The target is a cytidyltransferase-like domain-containing protein, and the binder designed against it was a 94-residue minibinder.

Target sequence: MRRGITFGAFDILHAGHCLMLEEAKKHCDYLIVGLQRDPSITLMGYRGKKKNKPIQAIEEREIQLRANRNVDEIVLYDTEEDLYNLLLKIKPDIRIIGTDWKGKKFTGWDLPIEVYYNSRGHSYSSTELRGRIKNS

Starting binder sequence: QLLDYLDAFSKEKVEKGKKIVKKIFNESSEEIKKKLLKIALFDYGNGEAKKIVEKYAKKAGIKLDENVEKVVSILLRAASLEYAKNGLGFSLSF

Backbone model:
């Protein structure tokens, strides 16, 4: 059984998240999602930019992920250190990461775990969706 | 165990990584060592830890290719965990 893992906050689950999960499941038999409780506690944002507090409670995001047919297991985490330790504990066969990280040192980059860079051949995003809601 | 992951790398790359880390610990100030051990646990790739590693790889005459860099990162994280347990008096176990 080939076990895959991908990490994220999955706040306001949208079509882009669903397509990403579908693509991820093509590369493994069992997909684990590492779900971050509160990304706003991470102060390692690019150029000092703080991440937003999630709009949805952790329970809401977990319910939405469980409803996705491609998600086999959810594990919760808080920090980048927790993420690294989850990789050591779970020892997944493949890690699915967004293409924005290609060539960059993401948490766990040094571990000898196969990486698939998840392509986003679509324009769905939280920013785009919020814009449509605002103008509706 | 974190150090068990070194088995995925060639013996040559592991020895090069060890040489770099030993050179840092033997030749850098206590301030640099403390800074590196505190940083390496959380932010190797985008911070001061990478700059220190590059400096000492150059001093050692070692090309810091991707695999040597991964070995160094793993070794520093293991050292940081030992430092967190034992303080400044710890010795490198590799």
């Amino acid at each position: 059984m080939r076990r895959g893992i991908t990490f994220g906050a999955f706040d306001i689950l949208h079509a882009g998240h669903c397509l990403m999960l579908e693509e991820a499941k093509k590369h493994c038999d069992y997909l684990i999602v590492g779900l971050q409780r509160d990304p706003s506690i991470t102060l390692m944002g690019y150029r000092g930019k703080k991440k937003n507090k999630p709009i949805q409670a952790i329970e809401e995001r977990e319910i939405q992920l469980r409803a996705n047919r491609n998600v086999d297991e959810i594990v919760l985490y808080d920090t980048e250190e927790d993420l690294y330790n989850l990789l050591l504990k779970i020892k997944p066969d493949i890690r699915i990461i967004g293409t924005d990280w290609k060539g960059k040192k993401f948490t766990g980059w040094d571990l000898p775990i196969e990486v698939y860079y998840n392509s986003r051949g679509h324009s769905y995003s939280s920013t785009e969706l919020r814009g449509r809601i605002k103008n509706s | 165990q974190l150090l068990d992951y070194l088995d995925a790398f060639s013996k040559e790359k592991v020895e090069k990584g060890k040489k770099i880390v030993k050179k840092i610990f033997n030749e850098s100030s206590e301030e640099i060592k403390k800074k590196l051990l505190k940083i390496a646990l959380f932010d190797y790739g985008n911070g001061e830890a990478k700059k220190i590693v590059e400096k000492y790889a150059k001093k050692a005459g070692i090309k810091l290719d991707e695999n040597v860099e991964k070995v160094v990162s793993i070794l520093l994280r293991a050292a940081s965990l030992e430092y967190a347990k034992n303080g400044l008096g710890f010795s490198l176990s590799f």

The site on the target combined a helical face, carrying Glu81, Tyr84 and Leu88, with a loop region containing Lys105, Trp109, Asp110, Leu111 and Pro112. All structures and binding outcomes described here were estimated by computation, and none was measured.

In the starting model, Leu2, Tyr5 and Ala8 of the binder's first helix lay over the target's Tyr84, Leu88, Leu111 and Pro112. The binder's fifth helix ran along the loop and reached Tyr84, while its Phe42 met Glu81 and its Tyr44 met Lys105 and Trp109. Each mutant was made from, and compared with, the best design up to that point, called the parent.

## Mutant 1: I74R

The binder carrying I74R was predicted to bind far less well than the parent. Ile74, in the binder's fifth helix, had rested against the target's Asp110. An arginine might in principle pair with that acid, but the mutant could not be placed on the target with confidence. The position may need a compact hydrophobic side chain that fits closely, which a long, charged one would not supply.

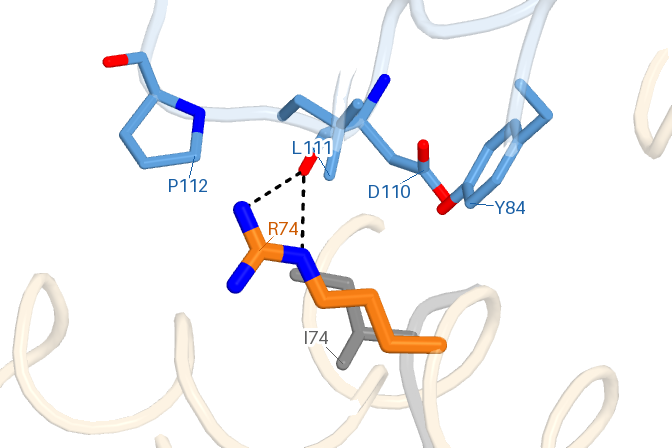
The I74R mutation near the target's Tyr84, Asp110, Leu111 and Pro112, with the old side chain in gray, the new one in orange and target residues in blue. Only one of the repeated predictions is pictured each time, with dashes for its possible hydrogen bonds; the text goes by what most predictions agree on, which may be fewer bonds.

## Mutant 2: S73F

When S73F was applied, predicted binding fell sharply. The binder's Ser73, also in the fifth helix, had sat against the target's Trp109 and Asp110 and formed a hydrogen bond with the aspartate. The mutant had no reliable binding pose. Phenylalanine has no hydroxyl to offer and is much larger, so it probably both removed the bond and crowded the loop.

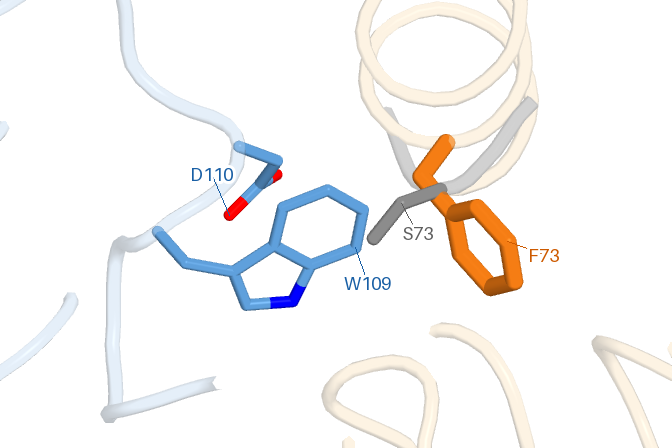
The S73F mutation beside the target's Trp109 and Asp110.

## Mutant 3: E69A+R77L

E69A+R77L was assessed, and the model put it far behind the parent. In the fifth helix, Glu69 had formed a salt bridge with the target's Lys105 and touched Trp109, while Arg77 had lain against Tyr84. No dependable complex was obtained. Alanine cannot make a salt bridge, and leucine lacks the reach and charge that suit arginine to an aromatic ring, but either loss could have been responsible.

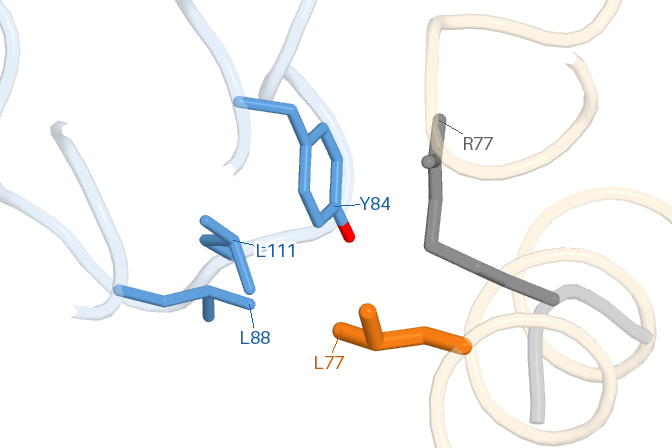
The R77L mutation with the target's Tyr84, Leu88 and Leu111.

## Mutant 4: F42Y

With F42Y, the binder roughly matched the parent in predicted binding. Phe42, in the third helix, had contacted the target's Glu81, whereas the tyrosine settled against the target's Leu43 and Tyr46. Adding a hydroxyl thus came with a change of neighbours but no evident benefit, suggesting that the position was not tightly constrained. The parent was kept.

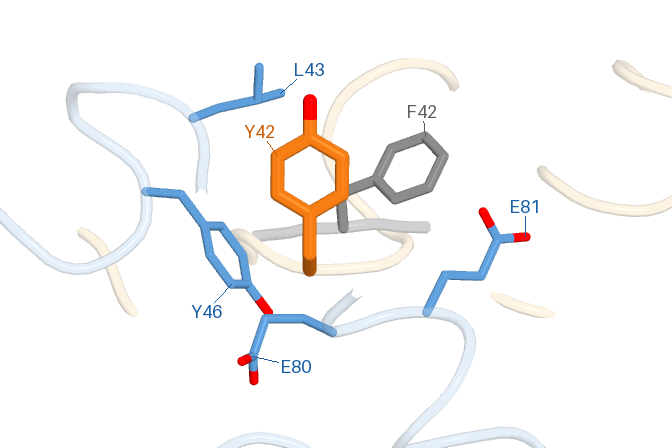
The F42Y mutation among the target's Leu43, Tyr46, Glu80 and Glu81.

## Mutant 5: L3D

Introducing L3D lowered predicted binding greatly. Neither leucine nor aspartate at this first-helix position made consistent contact with the target. The binder's Tyr44 lost touch with the target's Lys105, but the contacts did not really account for so large a drop. One possibility is that Leu3 helped to seat the first helix within the binder, a job for which a short, charged residue is poorly suited.

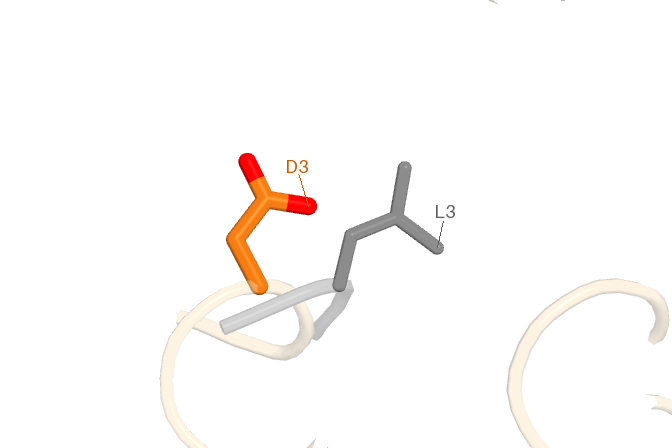
The L3D mutation, with no target residue near enough to be drawn.

## Mutant 6: Y44K

On assessment, Y44K was predicted to perform much like the parent. The binder's Tyr44, in a loop, had lain against the target's Lys105 and Trp109. The lysine only grazed the target's Met44 and Glu80, and the binder shifted its pose. Because the pose moved, the tie was weak evidence that the aromatic ring was dispensable in the original arrangement. The mutation was not adopted.

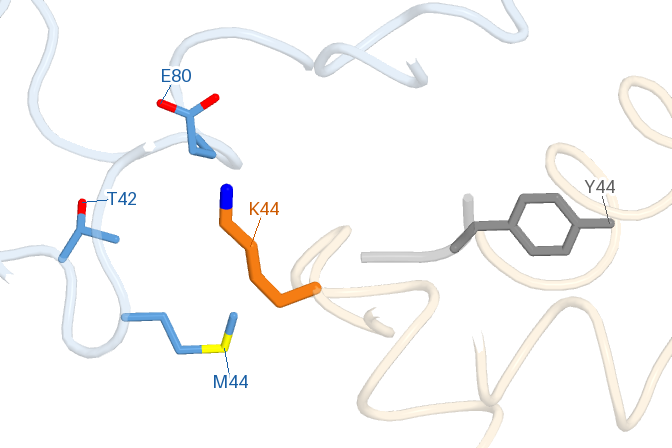
The Y44K mutation near the target's Thr42, Met44 and Glu80, with the old binder superimposed on the new pose.

## Mutant 7: Y5V+K70F

The binder bearing Y5V+K70F fell far short of the parent in predicted binding. Tyr5 of the first helix had covered the target's Leu88, Leu111 and Pro112, and Lys70 of the fifth had lain along Trp109 and Asp110. The mutant's placement was too uncertain to yield contacts. Valine would cover much less of the hydrophobic patch, and phenylalanine would remove a positive charge beside an acid. Both were plausible costs, and the pair did not separate them.

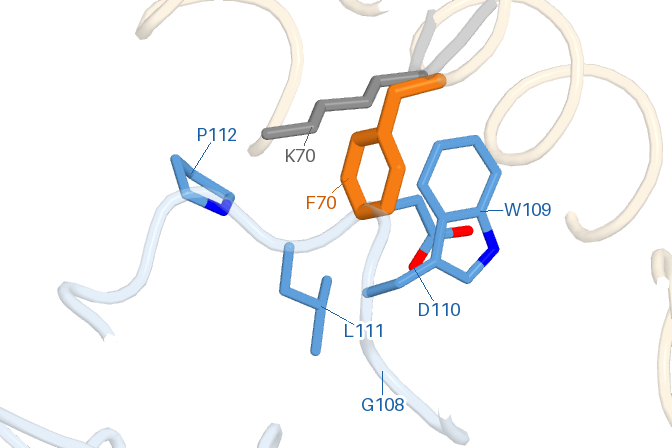
The K70F mutation by the target's Gly108 to Pro112, with the mutant superimposed on the earlier design's pose.

## Mutant 8: K50E+K70H

Once K50E+K70H was applied, predicted binding dropped steeply. The binder's Lys50, in the fourth helix, had sat close to the like charge of the target's Lys105, so glutamate might have turned repulsion into attraction. Histidine at position 70, however, is shorter than lysine and mostly neutral, making it a less natural neighbour for the target's Asp110. No trustworthy pose emerged. This was another failure in which position 70 lost its long cation, although K50E could also have contributed.

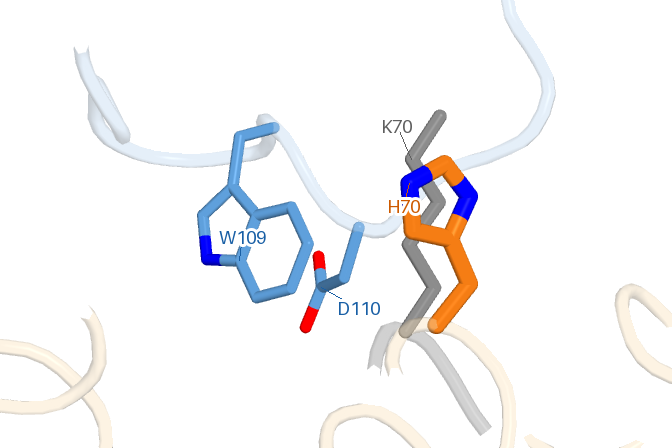
The K70H mutation next to the target's Trp109 and Asp110.

## Mutant 9: K70R

K70R was evaluated, and the binder was predicted to outperform the parent. Arginine kept the lysine's contacts with the target's Trp109 and Asp110 and added a hydrogen bond to the backbone of Leu111. The binder's Phe9 also came into contact with the target's Pro112. Arginine preserves the positive charge while reaching farther with more hydrogen-bond donors, which probably let it grip the loop's main chain. This mutant became the parent.

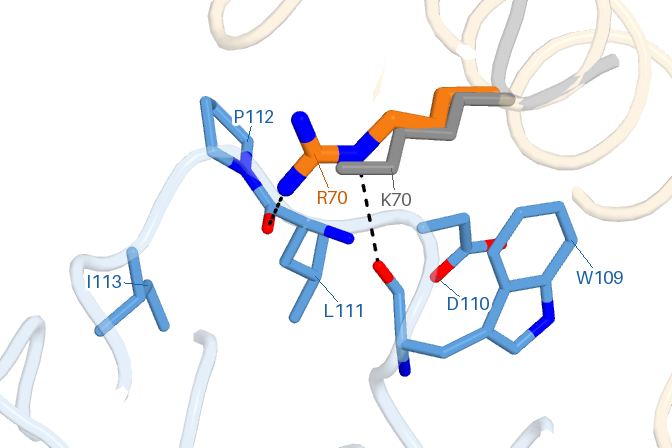
The K70R mutation alongside the target's loop from Trp109 to Ile113.

## Mutant 10: L41R

The binder carrying L41R surpassed the K70R parent in predicted binding. Leu41, in the third helix, had made no lasting contact with the target, but the arginine formed a salt bridge with the target's Glu81. A long, basic side chain apparently put an unused position within reach of that acid. The gain came even though the binder's Tyr44 lost contact with the target's Lys105 in this model. L41R was carried forward with K70R.

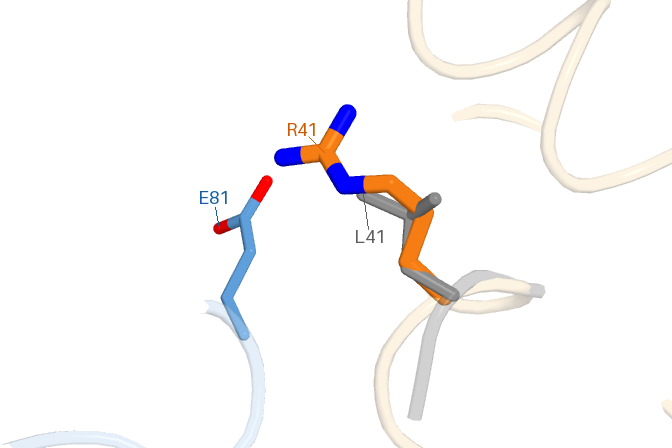
The L41R mutation and the target's Glu81.

## Mutant 11: V72I+I74A

Applying V72I+I74A brought predicted binding down by a wide margin. Position 72 of the fifth helix stayed clear of the target with either residue, while Ala74 only brushed the Asp110 that isoleucine had pressed against. Other contacts went too: the binder's Phe9 with Pro112, the salt bridge from its Glu69 to Lys105, and a hydrogen bond from its Arg70 to the target backbone, assigned in this parent to Trp109. Taken with I74R, this suggested that isoleucine's size and shape helped hold the helix against the loop, though an effect of V72I within the binder could not be excluded.

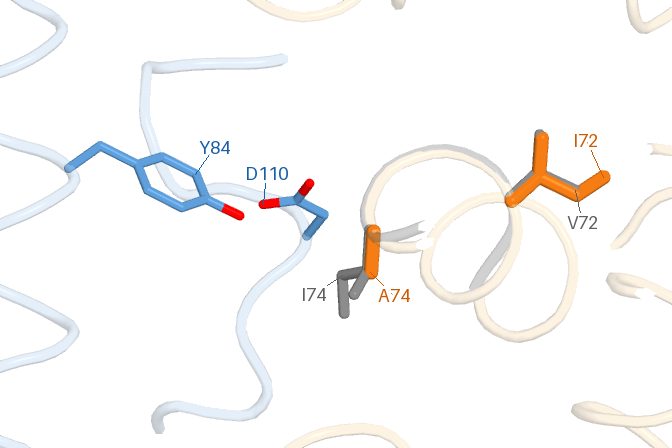
The V72I and I74A mutations with the target's Tyr84 and Asp110.

## Mutant 12: A8T+R77H

When assessed, A8T+R77H trailed the parent badly in predicted binding. The binder's Thr8 still met the target's Pro112, as alanine had, and His77 still met Tyr84, so the contacts left the result unexplained. Branched threonine is less favorable in a helix than alanine, and histidine gives up arginine's length and dependable charge. Arg77 had again been replaced in a poor mutant, but again not on its own.

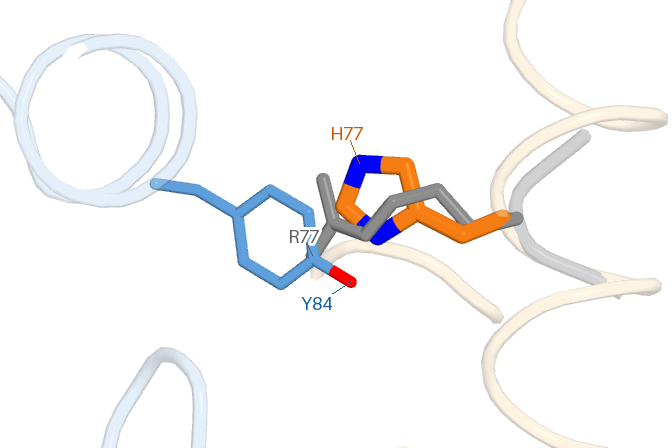
The R77H mutation beside the target's Tyr84.

## Mutant 13: L2I+Y5W

With L2I+Y5W, the binder was predicted to bind better than the parent. In the first helix, Ile2 kept the leucine's contacts with the target's Tyr84 and Leu88. Trp5 retained Leu88, Leu111 and Pro112 and extended to Lys91 and Ile113. The broader indole ring seemed well suited to this largely hydrophobic surface. The new contacts pointed toward Y5W, but neither mutation was tested alone, so the improvement belonged to the pair. Both joined L41R and K70R in the parent.

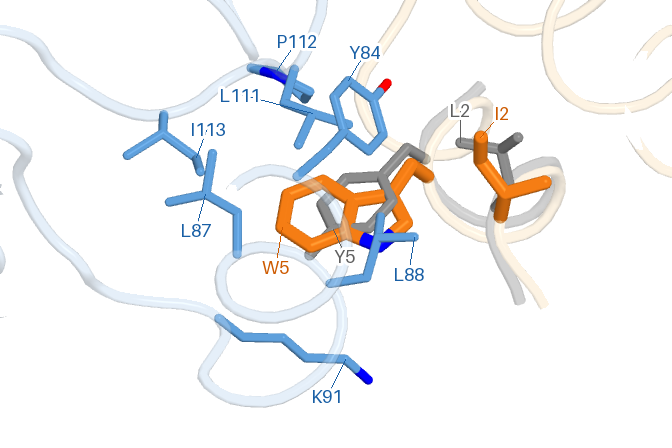
The L2I and Y5W mutations against the target's Tyr84, Leu87, Leu88, Lys91, Leu111, Pro112 and Ile113.

## Mutant 14: A84K

After A84K was applied, predicted binding stayed about flat. The binder's Ala84, in the fifth helix, had no regular partner on the target, and the lysine made only glancing contact with the target's Glu81. Unlike Arg41, it formed no salt bridge, suggesting that a positive charge merely near this acid added little. The parent was retained.

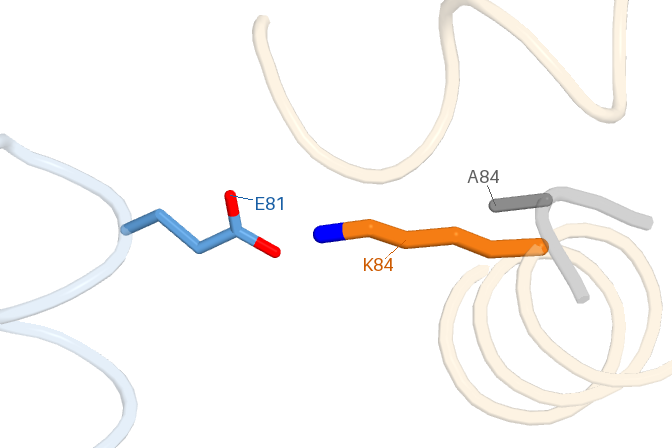
The A84K mutation near the target's Glu81.

## Mutant 15: D43S+S73N

D43S+S73N was evaluated, and its predicted binding lay far below the parent's. The binder's loop position 43 had no persistent target contact before or after. Asn73 kept serine's contacts with the target's Trp109 and Asp110, including the hydrogen bond, and the only recognized interaction to vanish was the like-charge approach of the binder's Lys50 to Lys105. None of this explained the drop. Position 73 may be too tight for anything larger than serine, which would also fit S73F, or D43S may have disturbed the binder's loop.

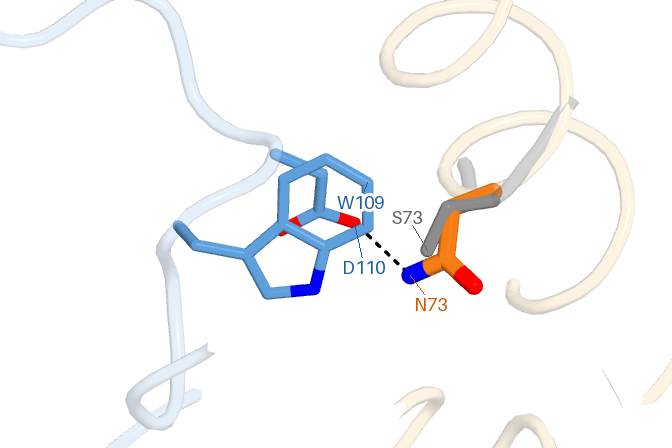
The S73N mutation with the target's Trp109 and Asp110.

## Mutant 16: D43N+L81M

The binder bearing D43N+L81M was about level with the parent in predicted binding. Asn43, like the aspartate, did not engage the target. In the fifth helix, the binder's Leu81 had skimmed the target's Glu81, and methionine instead skimmed Asn85 and Leu88, exchanging one marginal contact for another. The result suggested that the negative charge at position 43 was not essential, although asparagine preserves aspartate's shape better than serine does. Neither mutation was kept.

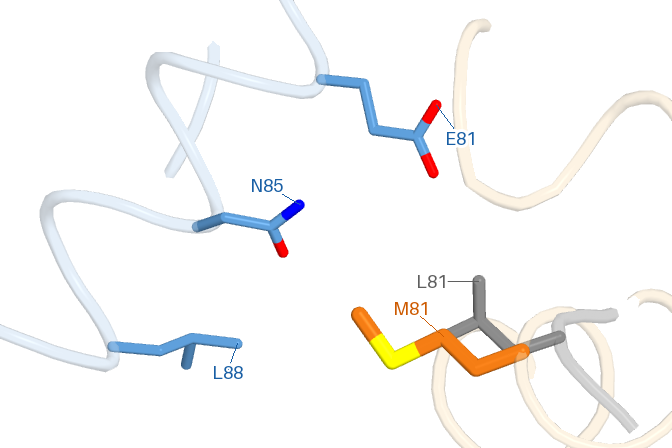
The L81M mutation near the target's Glu81, Asn85 and Leu88.

## Mutant 17: F42I

Introducing F42I left predicted binding essentially unchanged. In this parent the binder's Phe42 made only slight contact with the target's Glu81, and isoleucine made similarly slight contact with Tyr46. As with F42Y, the position behaved like a tolerant edge of the interface, where an aromatic ring did not appear necessary. The parent stood.

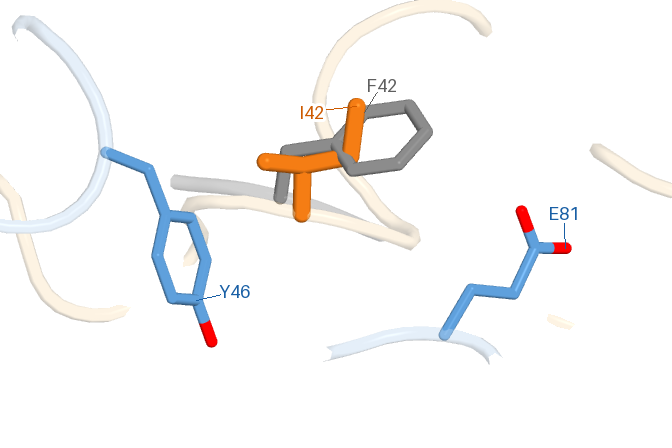
The F42I mutation with the target's Tyr46 and Glu81.

## Mutant 18: W5Y+R70K

On evaluation, W5Y+R70K was predicted to underperform the parent by a large margin. It restored the starting residues at both binder positions. Tyr5 formed a hydrogen bond with the backbone of the target's Leu88 and still touched Leu88, Lys91, Leu111 and Pro112, but no longer reached Ile113. Lys70 remained against Trp109 and Asp110 without arginine's bond to the Trp109 backbone, and the binder's Phe9 left Pro112. The tyrosine's new bond evidently did not compensate. The result agreed with the earlier gains, without showing how much each reversal cost.

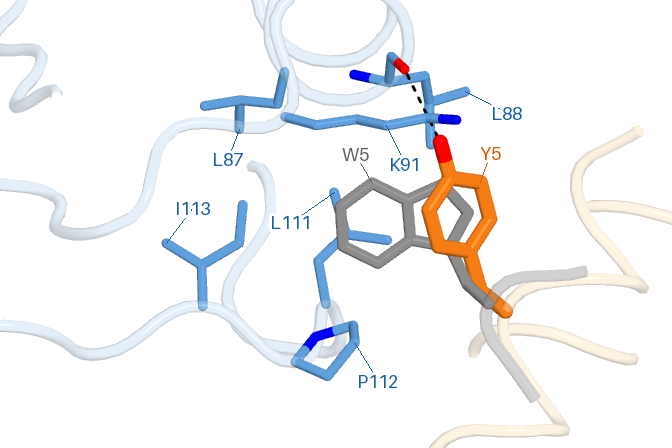
The W5Y mutation among the target's Leu87, Leu88, Lys91, Leu111, Pro112 and Ile113.

## The best design

The best design was mutant 13, which carried L2I+Y5W+L41R+K70R. It was predicted to bind far better than the starting binder, and its interface was modelled with confidence.

Final binder sequence: QILDWLDAFSKEKVEKGKKIVKKIFNESSEEIKKKLLKIARFDYGNGEAKKIVEKYAKKAGIKLDENVERVVSILLRAASLEYAKNGLGFSLSF

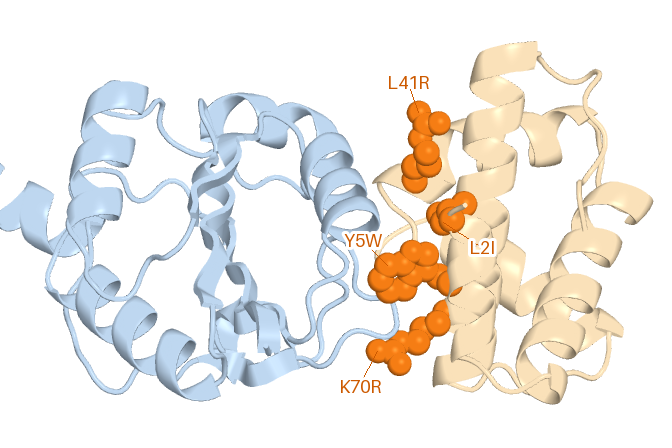
The whole final complex, with the target in pale blue, the binder in pale orange and the side chains that differ from the start as orange spheres.

## What the target wants from a binder

The predictions favored broad hydrophobic coverage of the target's Leu88, Leu111, Pro112 and Ile113. The best arrangement had tryptophan at binder position 5, with Ile2 against Tyr84 and Leu88, and Ala8 and Phe9 against Pro112. They also favored arginines with definite partners: Arg70 bonding to the loop's backbone and Arg41 pairing with Glu81. Each of those arginines improved predicted binding as a single mutation.

Along the target's Trp109 and Asp110, the models favored a small hydrogen-bonding serine at binder position 73 and isoleucine at 74. Glu69, paired with Lys105, and Arg77, lying on Tyr84, also looked worth keeping, although they were only ever changed in double mutants. Positions 42, 43, 44, 81 and 84 of the binder accepted at least some substitutions, without predicted gain.

The clearest things to avoid, according to the predictions, were a bulky ring at 73, a long charged residue at 74 and an aspartate in place of Leu3, even though that leucine lay outside the interface. On the less direct evidence of paired mutations, they also argued against shrinking residue 5 or 74 and against removing the positive charge at 70.